# Fitting a two-helix minibinder to a LOG family protein

The surface this binder covers runs across several strands, their adjoining loops and a helical patch of the target, a LOG family protein from the TACK group. The binder has 72 residues and brings two helices to that surface. Every complex here is modeled, so the structures and binding outcomes are predictions, not measurements.

Target sequence: MIKICFAAYSGDPKPKDREDIKVFLEKLYKLTDGYREIVFLLGGYWGLMRDIVDVIREKGGQIILFPPLDLEDLEYPHDVIVLKLGLSMRMRSIPMVRSSDIFIALGGEAGSILEIITAYTESKPIYILTGKGYSTDKIGLLSPYIDRRRLTKINIFDDPETLAEEIGRAIKDLVRSSHG

Starting binder: MSLKGLKKLLKALLDIYKEIVKVIKKIIKVIKDAKKNGDDEEKAMEKIEFYANIIEVLLEIAPAVVQQFKDQ

Predicted complex (target, then binder):
């Protein structure tokens, strides 16, 4: 199973954000034979994350949520796994990102930037959807590497369909490397 | 790591264990339903394999959590 972590805006999404999420996830669904070898990791069930979770659930995808301590007891959908790790907002992001095989930022602010930096320091493959005016767009100024250590390349896309194509290829490469 | 930190780590690992147990219960249900309904053995095995893979993912998350508590 390939673990895909999303970072996404925690506030009210714009209509374009919702449309881009649908385009991305529908294309990925087709490219991966219905999410056959994927488990999705997210930090919660609000803002743009809620839209992502709902689209994946509708398509029968498997989700593991990593909510922060103060939000662990919210009402979550019955068909997702919720890990109640007792960790603060920033601290729970670390095991979530560390557990991923692929990290995808779909647009967001300081919390998403923290998760991008976490993925970089954990040497995770990083893909960022840009062009919607989120602060995560500014990470593009640092591409292809955030610092001199060159720990992992950041991959920038402004089109959700192209992003899905690149993620589909990355999944196939990881599956071939694992002989699975 | 302090004794208080070790207790918090244990609680986090027990929560992962509880989620694994829930997935095992889904495997048991697949087996019971297949026997009761005469489901195709190949389809039932495919579902069991899917859930076994989810258990593997949960087991892979545990070390990432342990490392986080060690770093605190």
């Amino acid at each position: 199973m390939i673990k895909i972590c999303f970072a996404a805006y925690s506030g009210d999404p714009k209509p374009k954000d919702r449309e881009d999420i649908k385009v991305f996830l529908e294309k990925l669904y087709k490219l991966t034979d219905g999410y056959r070898e994927i488990v999705f990791l997210l930090g919660g069930y609000w803002g743009l994350m809620r839209d992502i979770v709902d689209v994946i659930r509708e398509k029968g995808g498997q989700i593991i949520l990593f909510p922060p301590l103060d939000l662990e007891d919210l009402e979550y959908p019955h068909d997702v796994i919720v890990l109640k790790l007792g960790l603060s907002m920033r601290m729970r992001s670390i095991p979530m990102v560390r557990s991923s095989d692929i990290f995808i930022a779909l647009g967001g602010e300081a919390g998403s930037i923290l998760e991008i930096i976490t993925a970089y320091t954990e040497s995770k493959p990083i893909y960022i959807l840009t062009g919607k005016g989120y602060s995560t767009d500014k990470i593009g100024l640092l591409s292809p590497y955030i610092d001199r250590r060159r720990l992992t390349k950041i991959n920038i896309f402004d089109d959700p369909e192209t992003l899905a194509e690149e993620i589909g290829r990355a999944i196939k490469d990881l599956v071939r490397s694992s002989h699975g | 790591m302090s004794l208080k930190g070790l207790k918090k780590l244990l609680k986090a690992l027990l929560d992962i264990y509880k989620e694994i147990v829930k997935v095992i219960k889904k495997i048991i249900k697949v087996i019971k339903d297949a026997k009761k309904n005469g489901d195709d053995e190949e389809k039932a095995m495919e579902k069991i394999e899917f859930y076994a893979n989810i258990i593997e993912v949960l087991l892979e998350i545990a070390p990432a959590v342990v490392q986080q508590f060690k770093d605190q």

Each trial mutates the parent, the best design so far, and is compared with it. Residues belong to the binder unless marked as the target's.

## Helix 2 and the target's helical patch

Trial 1. Is A64Q/V65E/F69W/D71Q an upgrade?

Result: No, a large predicted downgrade. Q64 finds a hydrogen bond to target S99, but Q71 gives up the salt bridge to target R98. W69 loses target L87, and E65 puts a charge beside target L85, where valine offered a nonpolar contact. These losses probably outweigh the new bond.

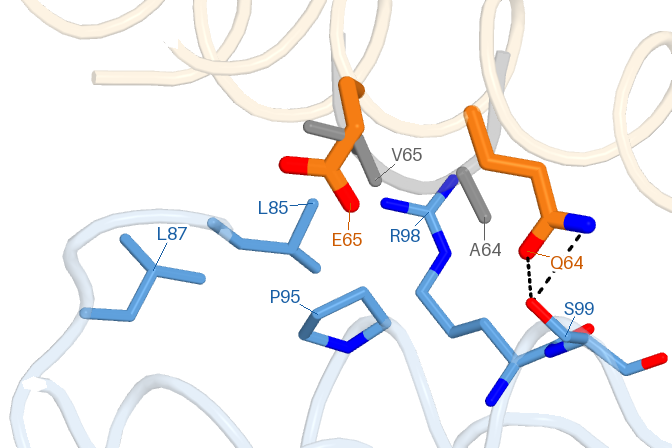
A64Q and V65E near target L85, R98 and S99, with old side chains gray, new ones orange and target residues blue. These views use one predicted model apiece and draw its polar contacts as dashes; the text follows the consensus of the predictions, so the two can differ.

Trial 2. Were the binder to carry F50Q/A64N/Q68L/D71E, how would it fare?

Result: Likely better, and this becomes the parent. Q68 reached target I94 and P95, while L68 adds target L87 and M91, a hydrophobic cluster well suited to leucine. N64 keeps the backbone hydrogen bond to target R98 and adds a bond to target S99. E71 preserves the salt bridge, and position 50 remains peripheral. No mutation can be credited alone.

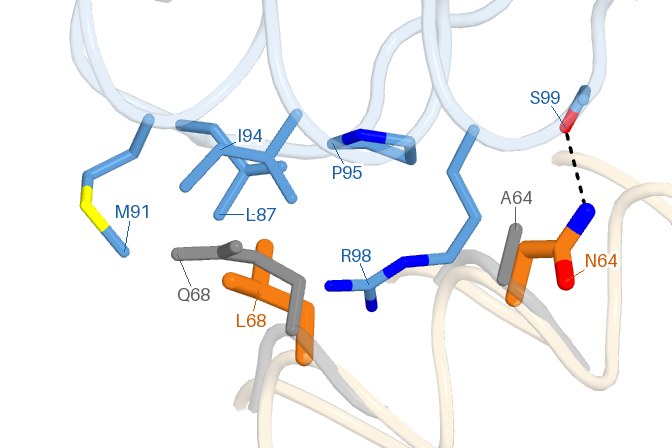
Q68L and A64N beside target L87, M91, I94, P95, R98 and S99.

Trial 3. Does Q50N/I54T/L68I leave the target more firmly bound?

Result: No, much less firmly in the prediction. I68 misses target M91, perhaps because isoleucine branches closer to the backbone. The smaller T54 only grazes target Q62, which I54 rested against, and N64 loses its backbone bond to target R98. N50 changes little.

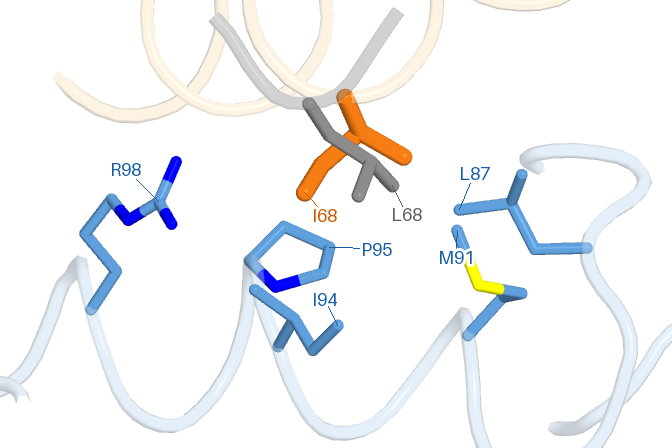
L68I among target L87, M91, I94 and P95.

Trial 4. Is I61F/Q67F/F69G/E71D an upgrade?

Result: No, a steep predicted downgrade, with no reliable placement of the binder. In the parent, I61 nestles against target F66 and L83, and F69 covers target L87. A ring at 61 may be too bulky, and glycine removes the side chain at 69 while loosening the helix, but both explanations are conjecture.

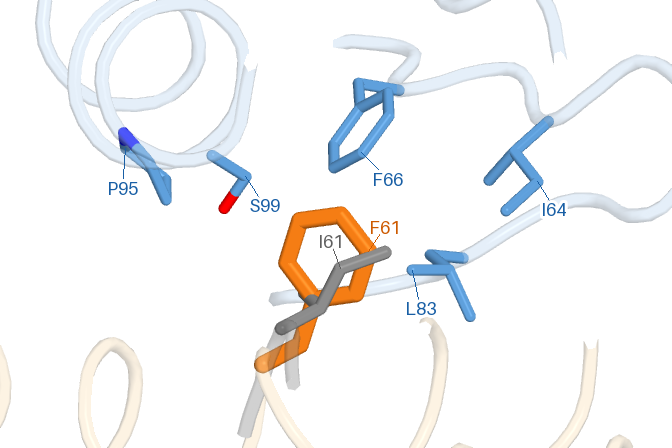
I61F near target I64, F66 and L83.

## The strand edge and the neighboring face

Trial 5. How would a binder carrying D15E/K26W/V66I fare against the parent?

Result: Likely better, so these mutations are carried forward. K26 had no lasting contact, whereas W26 lays its broad ring against target D79, V80 and I81. Nearby, E19 and K22 gain hydrogen bonds to the backbone of target V82 and V80, respectively. E15 still touches target K84 but loses the backbone bond, V65 leaves target L85, and I66 stays out of the interface. The closer fit of helix 1 plausibly explains the gain.

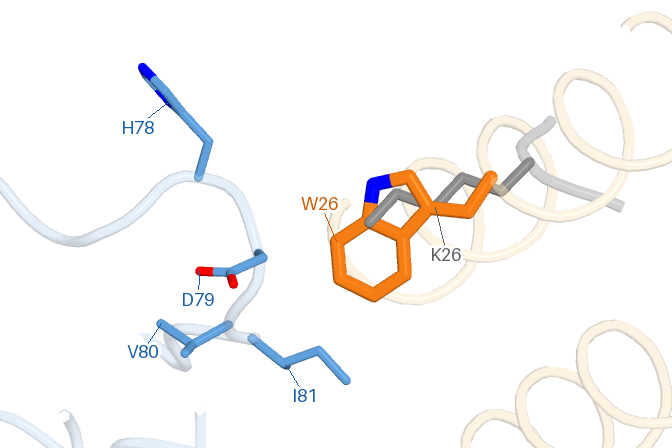
K26W beside target H78, D79, V80 and I81.

Trial 6. Does E60R/I61K/E71N give a firmer hold?

Result: No, a far weaker one is predicted, and the model cannot settle on a binding position. E60 and E71 formed salt bridges with target K3 and R98, which neither replacement can do. K61 would also bring charge into the hydrophobic patch of target I64, F66 and L83.

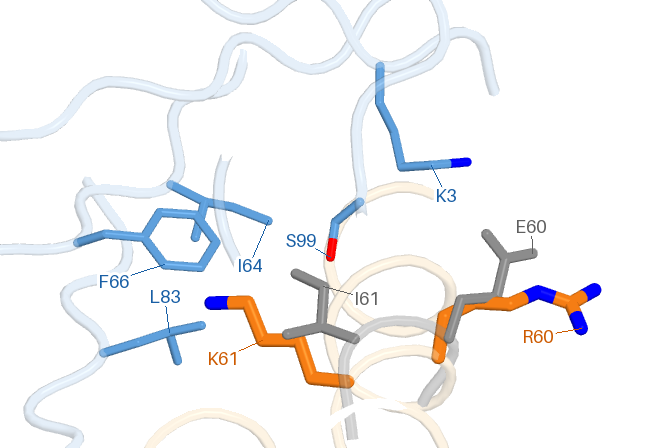
I61K and E60R, laid onto the earlier design's pose, near target K3, I64, F66 and L83.

Trial 7. Is I54M/L58I/I61L/Q67R an upgrade?

Result: No, a predicted downgrade. M54 extends to target I64 and I81, but I58 and L61 both lose target L83. R67 also brings a positive charge close to target R98. Side-chain shape seems to matter even when the replacements remain hydrophobic.

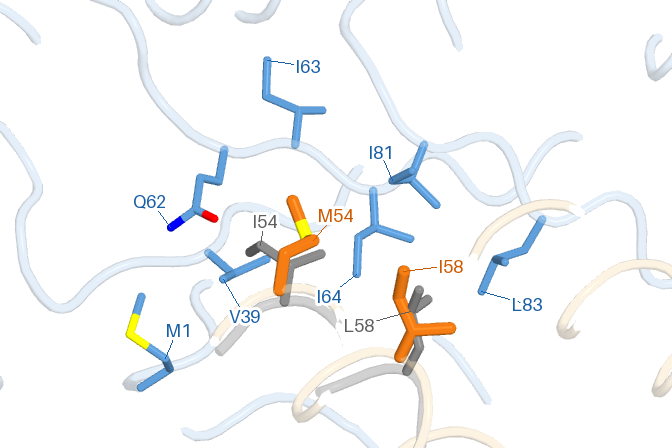
I54M and L58I near target V39, Q62, I64, I81 and L83.

Trial 8. With E19Y/E46V/N53E/V65K, how would the binder fare?

Result: Likely far worse, with no dependable model of the complex. E19 lay along target I81, V82 and L83, N53 met target M1, and E46 made no stable contact. K65 might place charge near target L85, but the contacts cannot identify the cause.

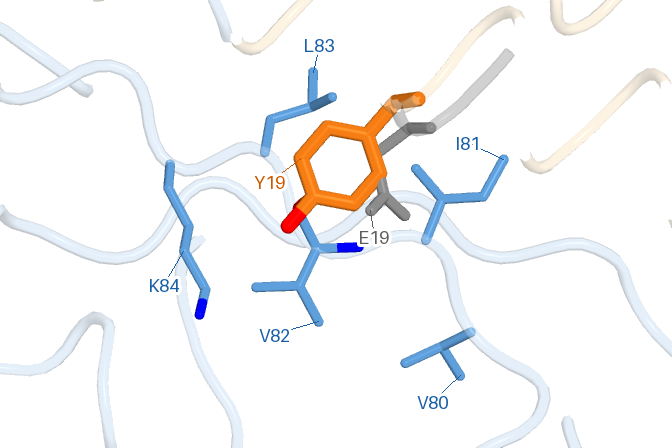
E19Y along target V80 through K84.

Trial 9. Is the target held more firmly with I54Y/L58Y/E71Q?

Result: No, the modeled hold is much weaker. Y54 trades target V39 for I64 and I81, Y58 loses target L83, and neutral Q71 cannot keep the salt bridge. E19 also loses its bond to target V82, suggesting that the two rings push helix 1 out of position.

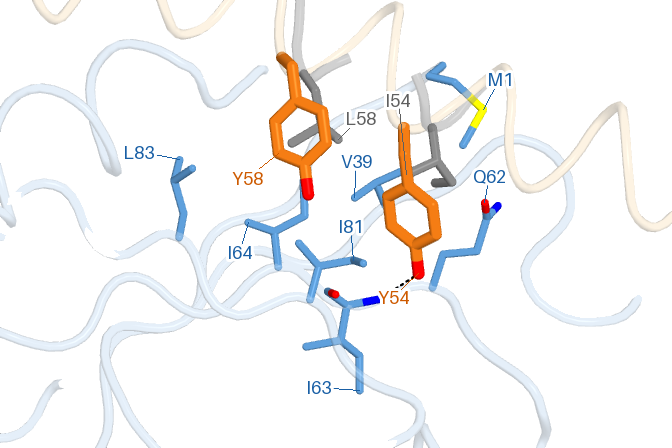
I54Y and L58Y near target V39, Q62, I64, I81 and L83.

Trial 10. Is W26V/E46Y/Q50Y/Q67D an upgrade?

Result: No, a predicted downgrade. V26 appears too short to reach the target residues that tryptophan covered, and the backbone bonds made by E19 and K22 disappear. The tyrosines and D67 merely brush the target, offering little in return.

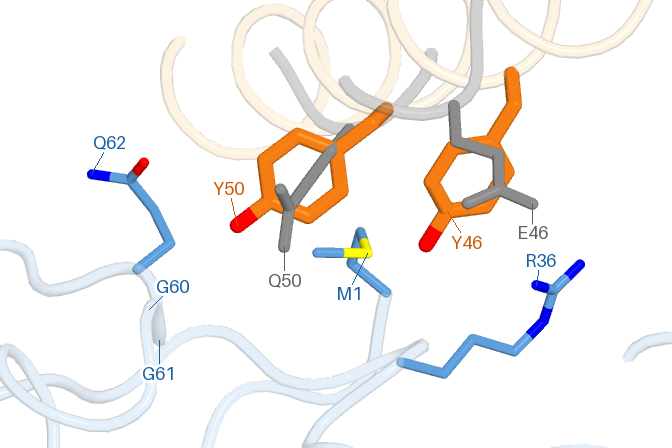
Q50Y and E46Y near target M1, R36, G60 and Q62.

Trial 11. Were helix 1 to carry A12I/E15D/I16M/K22L, how would the binder fare?

Result: Likely much worse. I12 and M16 keep contact with target L85, and M16 adds target L83. However, D15 scarcely reaches target K84, leucine cannot make the side-chain hydrogen bond that K22 offered target V80, and E19 loses target V82. Extra nonpolar bulk apparently does not make up for these polar contacts.

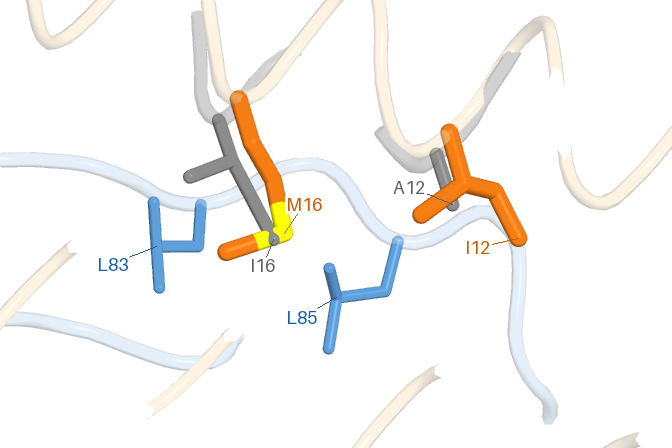
I16M and A12I beside target L83 and L85.

## The middle of helix 2

Trial 12. Does I61D/N64K/Q67W tighten binding?

Result: No, binding is predicted to be far looser. D61 hydrogen-bonds to target S99 but abandons target I64, F66 and L83. K64 loses asparagine's bond to that serine and approaches the like-charged target K3. W67 adds little, and the E71 salt bridge is lost.

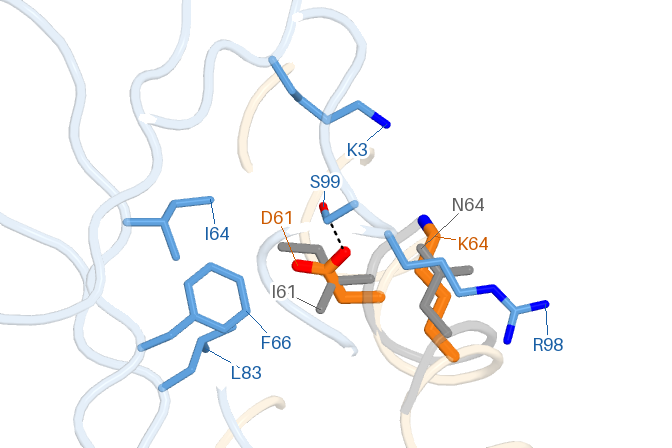
I61D and N64K near target K3, I64, F66, L83, R98 and S99.

Trial 13. Is N53Y/L58H/Q67L an upgrade?

Result: No, a large predicted downgrade. Y53 keeps target M1 and L67 leans on target R98, but the more polar H58 exchanges target L83 for I64. The backbone bonds from E19 and K22 vanish too, hinting that position 58 helps seat helix 1.

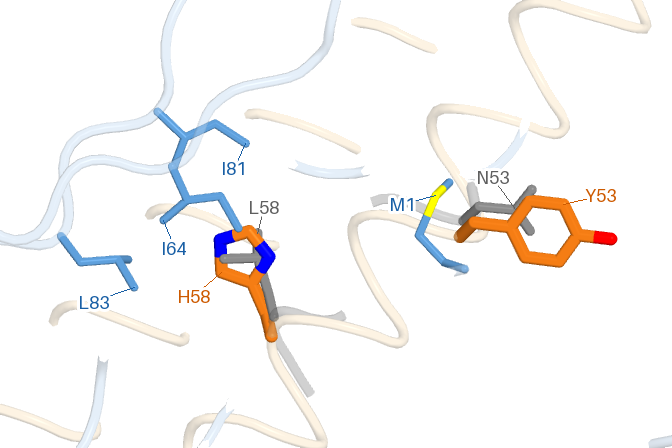
L58H and N53Y near target M1, I64, I81 and L83.

## Contacts across both helices

Trial 14. How would E19Q/W26K/I61V/L68V fare against the parent?

Result: Likely worse. Both valines cover less surface: V61 retains only target F66, and V68 loses target L87 and M91. Q19 drops the bond to target V82, and K26 just skims target H78. A new bond from E15 to the backbone of target K84 does not appear to compensate.

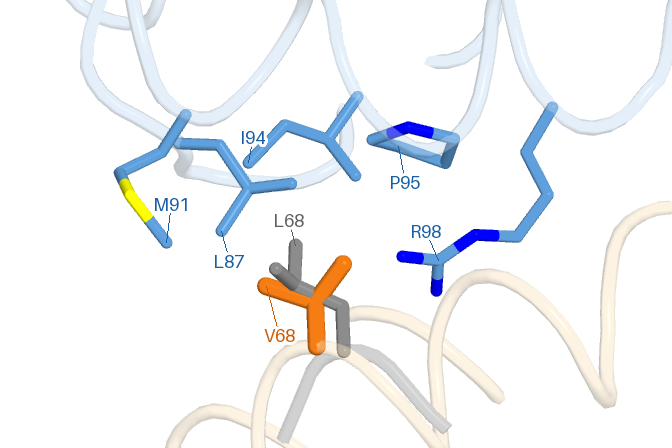
L68V among target L87, M91, I94 and P95.

Trial 15. Does L58D/E60D/F69Q leave the target more firmly bound?

Result: No, far less firmly by the prediction, which yields no trustworthy arrangement. D58 would put a charge against target I81 and L83, and Q69 removes the ring beside target L87. D60 keeps its charge but may be too short to reach target K3.

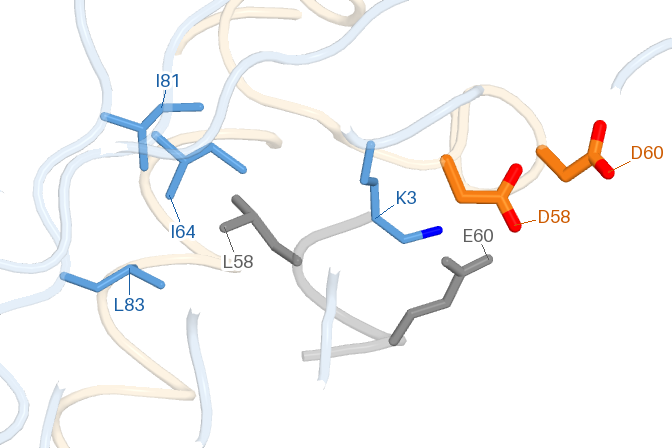
L58D and E60D, laid onto the earlier design's pose, near target K3, I81 and L83.

Trial 16. Is E19R/Q67S/Q72F an upgrade?

Result: No, a predicted downgrade. S67 gains a hydrogen bond to target R98, and F72 touches target M91 as glutamine did. R19 stays against target I81 and L83 but loses target V82, while K22 loses its bond to target V80. Weaker attachment along this strand edge may be responsible.

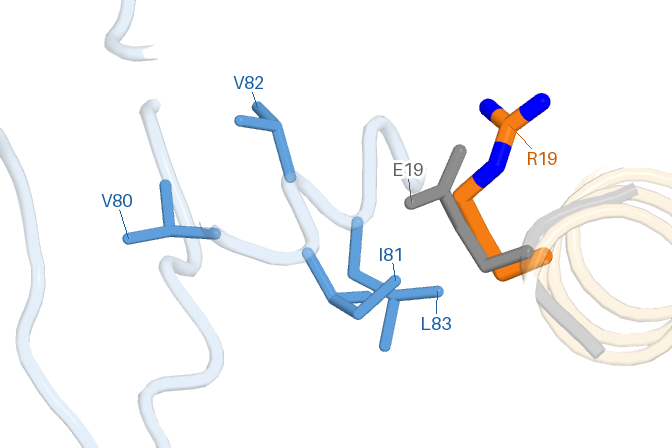
E19R along target V80, I81, V82 and L83.

Trial 17. Were the binder to carry A12S/E19W/E46Y/L68Q, how would it fare?

Result: Likely far worse. S12 adds a bond to the backbone of target L85, W19 preserves the contacts of E19, and Y46 only grazes target R36. Q68, however, loses target L87 and returns a polar group to the hydrophobic cluster. K22, V23 and W26 also shed contacts, so the damage may be spread over both helices.

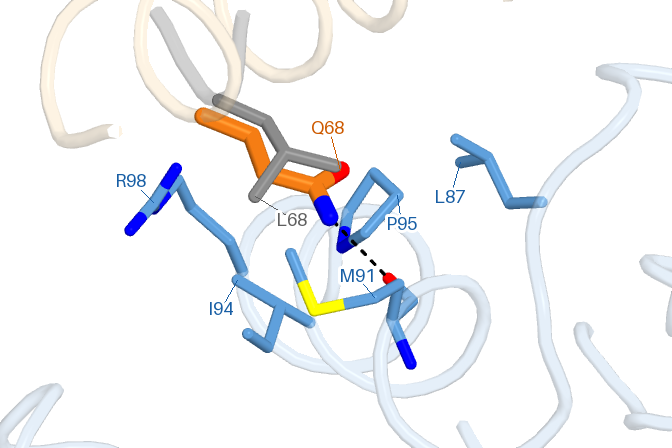
L68Q among target L87, M91, I94 and P95.

## What the target wants from a binder

The best design comes from trial 5 and carries D15E/K26W/F50Q/A64N/V66I/Q68L/D71E. It is predicted to bind better than the start, with a confidently modeled interface.

Final binder: MSLKGLKKLLKALLEIYKEIVKVIKWIIKVIKDAKKNGDDEEKAMEKIEQYANIIEVLLEIAPNVIQLFKEQ

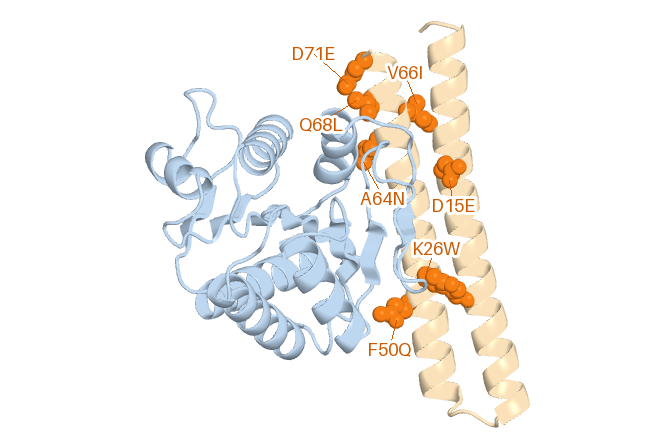
The final complex, with the target pale blue, the binder pale orange and side chains that differ from the start as orange spheres.

The predictions favor a closely fitted hydrophobic face on helix 2. I54 and V57 meet target V39, L58 covers target I81 and L83, and I61 sits against target I64, F66 and L83. Farther along, L68 spans target L87, M91, I94 and P95, with F69 also on target L87. Polar contacts border this face: glutamates at 60 and 71 pair with target K3 and R98, and N64 bonds to target S99.

On helix 1, the predictions favor a broad ring at 26 against target D79 through I81, with E19 and K22 bonding to the exposed backbone of target V82 and V80. A12 and I16 cover target L85.

They disfavor charges or rings at 58 and 61, smaller or polar residues at 68, loss of the acidic partners, and positive charges near target K3 or R98. Even swaps among similar hydrophobic residues can cost contacts. Because every trial combines mutations, these preferences are inferred from recurring patterns and are not proven for any single position.